# An antibody Fv against a putative quinol monooxygenase

This site on a putative quinol monooxygenase from Cyanophyceae offers mostly small or aliphatic side chains, spread over helices, loops and a strand. A binder has to cover that nonpolar surface while accommodating backbone polar groups and the occasional charge. All structures and binding outcomes here are computer predictions, not measurements.

Target sequence, possibly a single domain: MTVPTMHVVARIVAQAGCEEALRSALLALVEQTRQEPGCIRYDLFQNPADSTEFVTMEEWQDEAAIATHLAGEAVQSALAKCAPLLAKSPEIISYVKISA

Starting Fv: VH: DVQLQESGPSLVKPSQTLSLTCSVTGDYSYNDLWSWIRKFPGNRLEYMGFVFFTYFNFYNPSLKSRISITRDTSKNQYYLDLNSVTTEDTATYYCANQNLYYWGQGTLVTVSA VL: DIVLTQSPATLSVTPGNSVSLSCRASQSISKLLHWYQQKSHESPRLLIKYASELESGIPSRFSGSGSGTDFTLSINSVETEDFGMYFCQQFDDAPYTFGGGTKLEIK

Predicted structure:
């Protein structure tokens, strides 16, 4: 019996003028997160039409791996670095893939 | 524009828990991260920590496990709990938004027997 | 923790003269530094963000400069309402830290 993997999309928006600092902090998070057990994919994207907008597209083995990640020091460190740079709350939504 | 107001006791005994409330009014739809800062006698400022969302927190390591910062989104209120206080925790306590652009008036809390 | 060292601790000035206040960081913080004014019995007031950006509503006689480790707040032609405490604050690395302050007082 195969348990489906979990996907996460996080949308993160910088204050105007903070794009480079936010990008650097998020790239460091990507590097650390890709080394975590249960992380299958962790990619960072920037909107070409709006440089303040970033998205992570993530795939995890299961919900336990996501919970471990969110409670981990890498996320806590990145949040402390990023928090004063943000225009609004990150939007973090989990999905289960339903297409083949 | 955002307005912040701290409230809570002005006198706390050693070993008790200091509990403060920050009430926020105004345009807060873009400010989901709220900080606590304290100012000691002698004008030293210390960043204590923040609450972000309902379950993301950062706490200054100098406060170890004594600090808890929480929120009630239905009331637009943010809370500071500092356990096991000593006279060294006597300070003026401020809440502020994520960018530290807006600060409350501050509330003096004295810790003495 | 990143240490911010402000100097001088006290600066006496005659209204109409210009002054500069120094803030030095223990490591590079690029431009991730704010300046605040705090008068007696008031909360801190943001003056300068990101080392050099004047906050809306702040008089143009205030300006900020610097990057990396050395930062300066300048007040051109000090006015009587400018006396009080000035703090720098970094937000490059947590915990965010403040300088010890400079007291600007009448000479």
């Amino acid at each position: 019996m195969t348990v489906p993997t979990m996907h996460v999309v996080a949308r993160i928006v910088a204050q105007a003028g903070c794009e480079e600092a936010l990008r650097s902090a998020l790239l460091a998070l990507v590097e650390q997160t890709r080394q975590e057990p249960g992380c299958i994919r962790y990619d960072l994207f920037q909107n070409p039409a709006d440089s303040t907008e970033f998205v992570t597209m993530e795939e995890w083995q299961d919900e336990a791996a996501i919970a471990t990640h969110l409670a981990g020091e890498a996320v806590q460190s990145a949040l402390a670095k990023c928090a004063p740079l943000l225009a609004k709350s990150p939007e973090i939504i989990s999905y289960v893939k339903i297409s083949a | 524009d955002v307005q912040l107001q701290e409230s809570g006791p002005s006198l706390v005994k050693p070993s008790q828990t200091l509990s403060l409330t920050c009430s926020v009014t105004g345009d807060y739809s873009y400010n989901d991260l709220w900080s606590w800062i304290r100012k000691f006698p002698g004008n030293r400022l210390e960043y204590m920590g923040f609450v972000f969302f309902t379950y993301f927190n950062f706490y200054n390591p100098s406060l170890k496990s004594r600090i808890s910062i929480t929120r009630d989104t239905s009331k637009n209120q943010y809370y500071l709990d500092l356990n096991s206080v000593t006279t060294e925790d006597t300070a003026t306590y401020y809440c502020a938004n994520q960018n530290l652009y807006y600060w409350g008036q501050g509330t003096l809390v004295t810790v003495s027997a | 923790d990143i240490v911010l060292t402000q100097s001088p601790a006290t600066l006496s000035v005659t209204p109409g003269n210009s002054v500069s206040l120094s803030c030095r960081a223990s490591q590079s913080i690029s431009k991730l530094l704010h300046w605040y004014q705090q008068k007696s019995h008031e909360s801190p007031r943001l003056l300068i963000k990101y080392a050099s950006e004047l906050e809306s509503g702040i008089p143009s006689r205030f300006s900020g400069s610097g990057s990396g480790t050395d930062f300066t707040l300048s007040i051109n032609s000090v006015e009587t309402e400018d006396f009080g405490m000035y703090f720098c604050q970094q937000f490059d690395d947590a915990p965010y830290t403040f300088g010890g302050g400079t007291k600007l007082e009448i000479k």

Numbering is sequential along each chain, with no antibody scheme applied.

## The helix face around target A80 and K81

The first mutant combines heavy-chain Q98->D with light-chain D92->Y and is predicted to be severely damaging. In the starting design, Q98 hydrogen-bonds to the backbone of target L86, and D92 makes a salt bridge and a backbone hydrogen bond with target K81. The mutant has no reliable pose, so its contacts cannot be read and neither swap can be singled out. The starting Fv remains the working design.

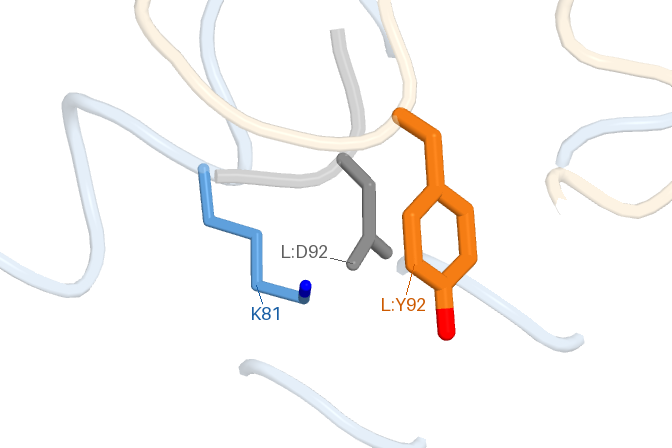
Light-chain D92->Y beside target K81, with the old side chain in gray, the new one in orange and the target in blue. Throughout, dashed lines are the polar contacts of just the one model drawn; the text follows the consensus of the predictions, so the two can differ.

Heavy-chain T54->R with F58->Y is expected to enhance affinity. Neither T54 nor R54 holds a steady contact, and Y58 rests on target A80 as F58 did. The benefit may be indirect: heavy-chain F52 and Y55 now reach target I92, although heavy-chain F56 leaves target L70. Both swaps enter the working design.

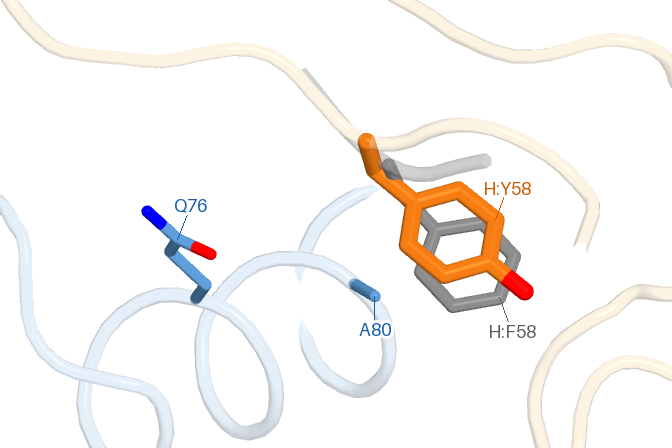
Heavy-chain F58->Y with target Q76 and A80.

Light-chain Y96->F is predicted to be damaging. The ring still lies against target A80 and P84, but without its hydroxyl it cannot hydrogen-bond to the A80 backbone. Light-chain D92 also loses its backbone bond to target K81. The hydroxyl probably helps fix this loop against the helix, and Y96 stays.

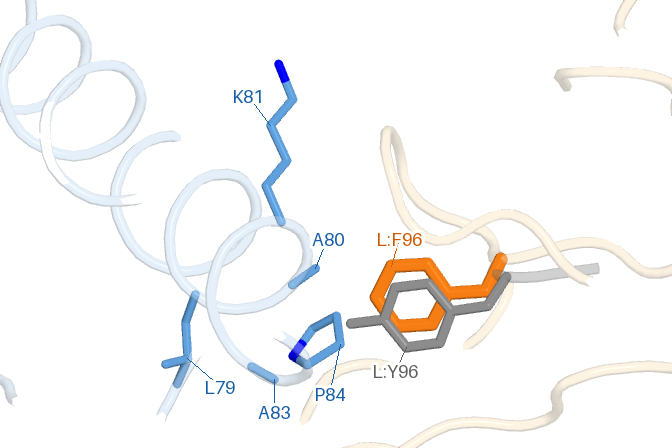
Light-chain Y96->F with target L79, A80, K81, A83 and P84.

## CDR-H2 and the nonpolar patch

Pairing heavy-chain F52->T with F56->L is expected to reduce affinity. F52 spans target L79, P90 and I92, whereas threonine reaches only L79. L56 keeps target L79 and trades Q76 for L70. Lost coverage at position 52 is a plausible cause, though the pair cannot be separated. Neither swap is kept.

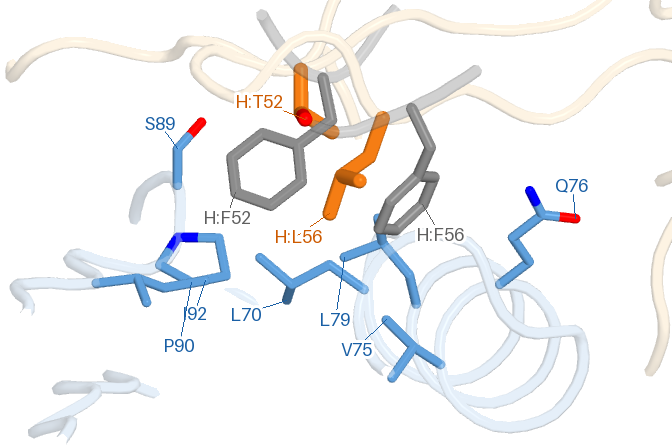
Heavy-chain F56->L and F52->T with target L70, V75, Q76, L79, S89, P90 and I92.

The mutant carrying heavy-chain Y55->G and light-chain K31->N is predicted to be advantageous. Glycine gives up the tyrosine's packing on target L70 and I92 and its bond to the I92 backbone. Light-chain position 31 has no steady contact before or after. Meanwhile, heavy-chain F52 gains target L86 and heavy-chain F53 gains target S89. Glycine may let the loop settle differently, but the credit belongs to the pair, and both carry forward.

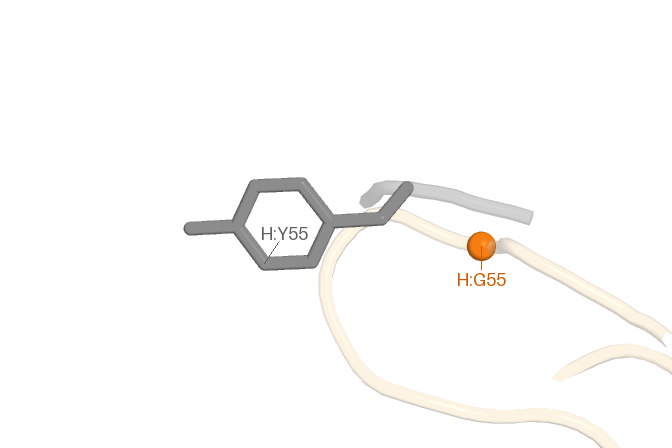
Heavy-chain Y55->G, with the old binder laid onto the new pose and no target residue near enough to draw.

An enhancement in affinity is also expected from heavy-chain N57->T. Both side chains only graze target Q76. Elsewhere, light-chain L32 gains target L85 and heavy-chain R54 loses a bond to the target I92 backbone. The local contacts do not explain the gain. T57 joins the working design.

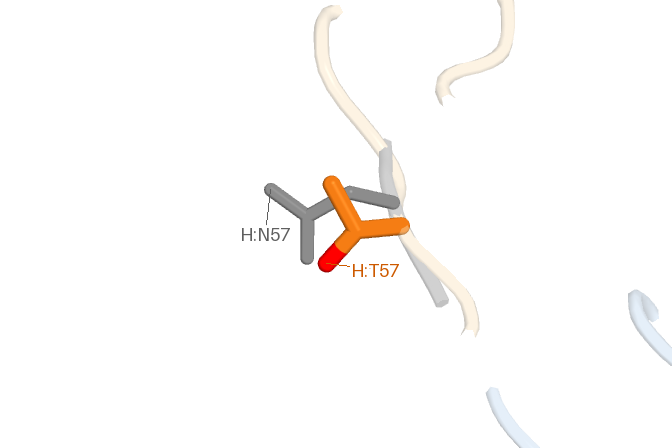
Heavy-chain N57->T, with no target residue near enough to draw.

Heavy-chain F53->W is expected to reduce affinity sharply. Tryptophan touches the same target residues as phenylalanine: S89, P90 and I92. Neighbouring heavy-chain rings shift, with F50 losing target A83 and F52 trading S89 for A83. The larger ring may crowd the cluster, though the contacts hardly account for so large a penalty. F53 stays.

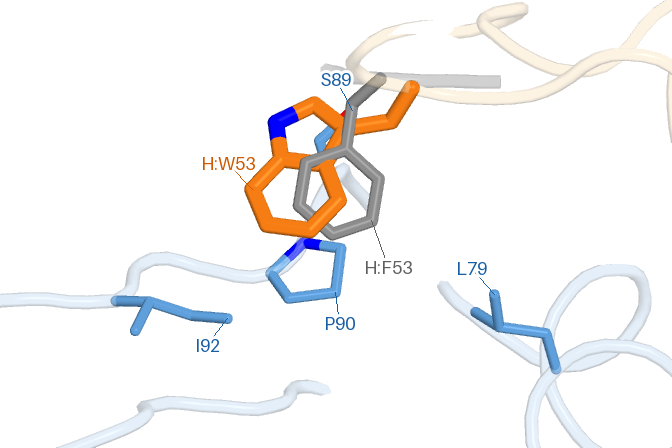
Heavy-chain F53->W with target L79, S89, P90 and I92.

Together, heavy-chain F52->V and F56->S are predicted to be very damaging. Valine retains target L79 but loses L86, S89 and P90. Serine replaces packing on target L70 and L79 with a hydrogen bond to the L70 backbone, which seems poor compensation for removing two rings from a nonpolar surface. The working design is unchanged.

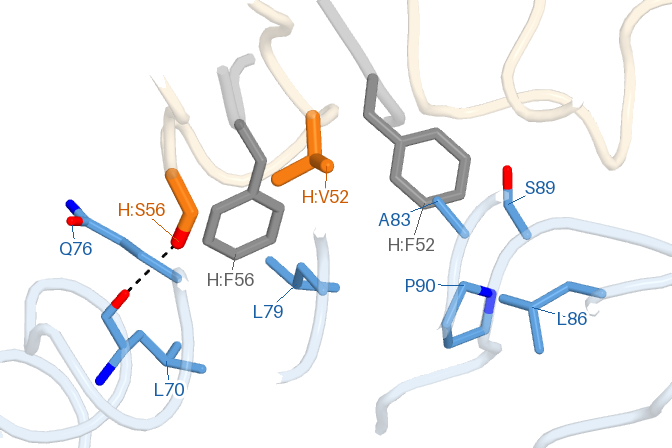
Heavy-chain F52->V and F56->S with target L70, Q76, L79, A83, L86, S89 and P90.

## Target P84 and L79

For light-chain Y96->S, the expectation is reduced affinity. Serine has a hydroxyl but makes no steady contact, losing both the bond to the target A80 backbone and the packing on P84. Heavy-chain Q98 picks up P84, apparently without making up the loss. The hydroxyl seems to need tyrosine's reach, and the swap is dropped.

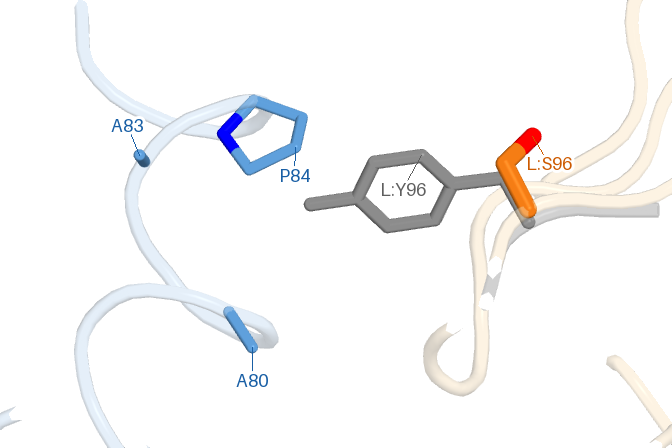
Light-chain Y96->S with target A80, A83 and P84.

Heavy-chain F56->M, on its own, is predicted to be damaging. Methionine keeps target L79 but no longer touches L70. A flexible chain probably fills this spot less well than a broad, rigid ring, even though both are hydrophobic. F56 is retained.

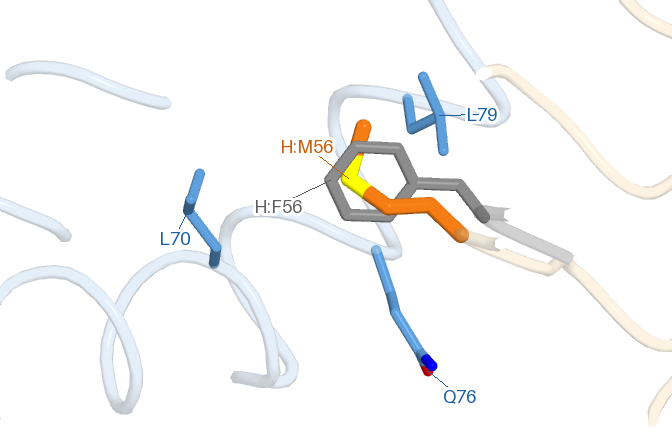
Heavy-chain F56->M with target L70, Q76 and L79.

## The Q15 loop and the central patch

Light-chain Y50->H with D92->Y is predicted to be advantageous. Histidine preserves the hydrogen bond to target Q15 and the contact with C18, and adds packing on Q15. Y92 gives up the salt bridge to target K81 but keeps the backbone bond. Heavy-chain Y30 and R54 gain bonds to the backbone of target S89 and I92, respectively.

Both swaps are adopted, with their separate shares unknown. D92->Y also appears in the first mutant, so suspicion there shifts toward heavy-chain Q98->D, although the surrounding sequence differs.

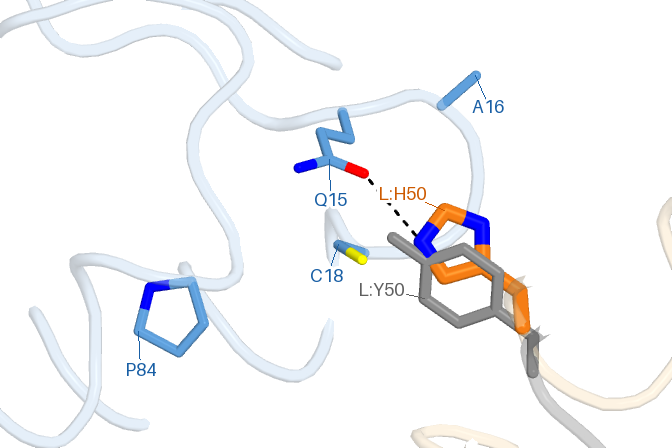
Light-chain Y50->H with target Q15, A16, C18 and P84.

A large reduction in affinity is expected for heavy-chain F53->L. Phenylalanine covers target S89, P90 and I92, while leucine merely brushes P90, and heavy-chain F52 loses target A83 and L86. Taken with the tryptophan result, this suggests a space closely matched to a phenyl ring. The working design keeps F53.

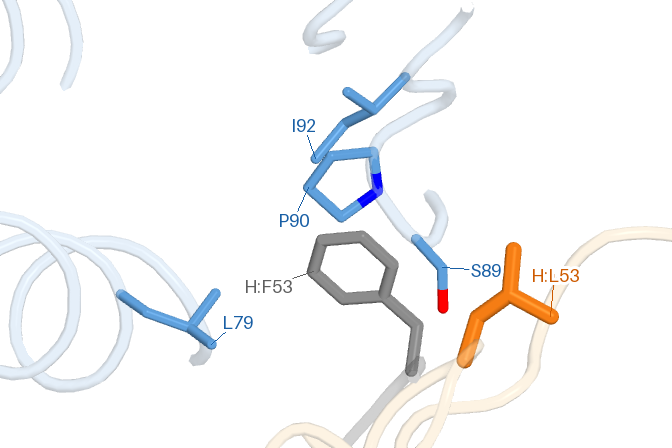
Heavy-chain F53->L with target L79, S89, P90 and I92.

Heavy-chain D32->E plus F56->E is predicted to be strongly damaging. Position 32 keeps its backbone bond to target S89, but E56 makes only glancing contact with target L70 and L79. Heavy-chain Y30 also loses its bond to S89. Placing a carboxylate beside two leucines is a likely cost, though E32 may contribute. Both swaps are discarded.

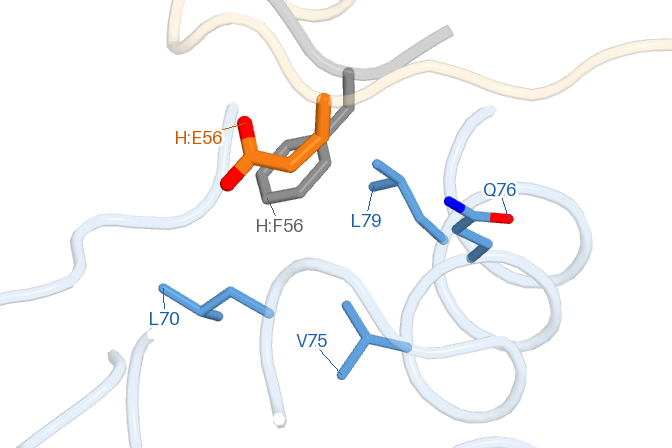
Heavy-chain F56->E with target L70, V75, Q76 and L79.

Heavy-chain Y101->L is predicted to be tolerated, with essentially no change. Leucine loses the hydrogen bond to target Q15 and makes no steady contact, so that bond appears to add little. With no gain, the working design keeps Y101.

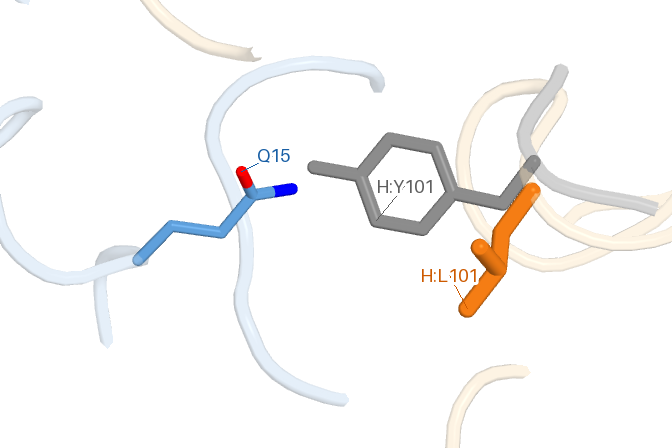
Heavy-chain Y101->L with target Q15.

Light-chain Y96->M is expected to reduce affinity greatly. Methionine still meets target P84 but cannot supply the bond to the A80 backbone, and heavy-chain N99 loses its hold on P84. All three replacements for Y96 lack the A80 bond, suggesting that it matters. The contacts do not make clear why methionine fares worst. Y96 stays.

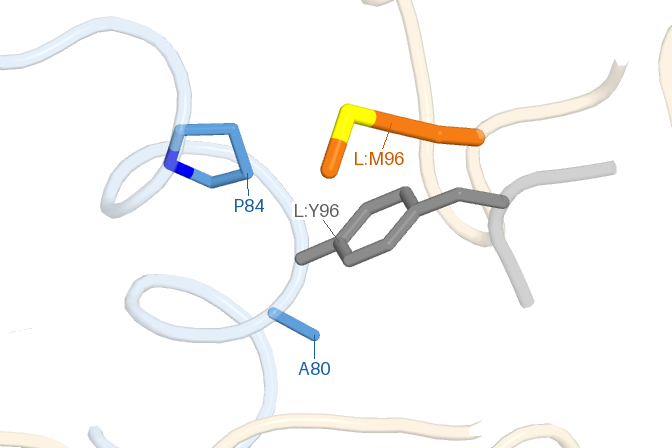
Light-chain Y96->M with target A80 and P84.

## The interface as a whole

The best design carries heavy-chain T54->R, Y55->G, N57->T and F58->Y, with light-chain K31->N, Y50->H and D92->Y. Its modelled interface is confident, and its predicted binding is far better than that of the starting Fv.

Final Fv: VH: DVQLQESGPSLVKPSQTLSLTCSVTGDYSYNDLWSWIRKFPGNRLEYMGFVFFRGFTYYNPSLKSRISITRDTSKNQYYLDLNSVTTEDTATYYCANQNLYYWGQGTLVTVSA VL: DIVLTQSPATLSVTPGNSVSLSCRASQSISNLLHWYQQKSHESPRLLIKHASELESGIPSRFSGSGSGTDFTLSINSVETEDFGMYFCQQFYDAPYTFGGGTKLEIK

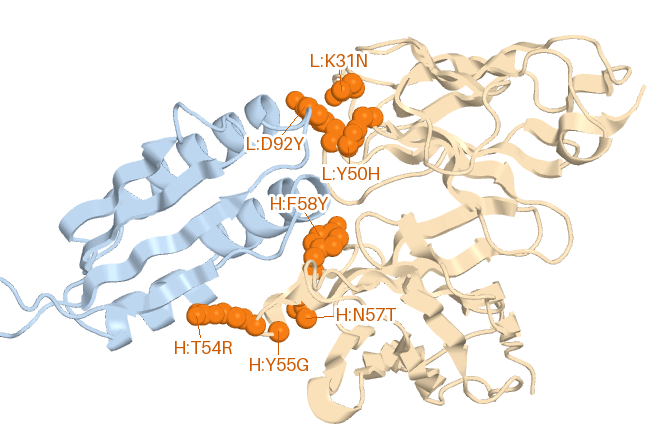
The final complex, with the target in pale blue, the binder in pale orange and side chains that differ from the start as orange spheres.

The predictions favor a cluster of phenylalanines over the target's nonpolar patch: heavy-chain F52 across L79, A83, L86, S89 and P90, F53 against S89, P90 and I92, and F56 on L70 and L79. Positions 53 and 56 are supported by single swaps, position 52 only by pairs. They also favor tyrosine at light-chain 96, whose ring covers target P84 while its hydroxyl reaches the A80 backbone.

There appears to be more freedom elsewhere. The best design has glycine and threonine at heavy-chain 55 and 57 and histidine at light-chain 50. It does without the light-chain D92 salt bridge, with light-chain D93 pairing with target K81, and the heavy-chain Y101 bond to target Q15 looks dispensable. The changes to avoid, on these predictions, are shrinking the central phenylalanines, enlarging heavy-chain F53, putting polar or charged groups at heavy-chain 56, and removing the hydroxyl or ring of light-chain Y96.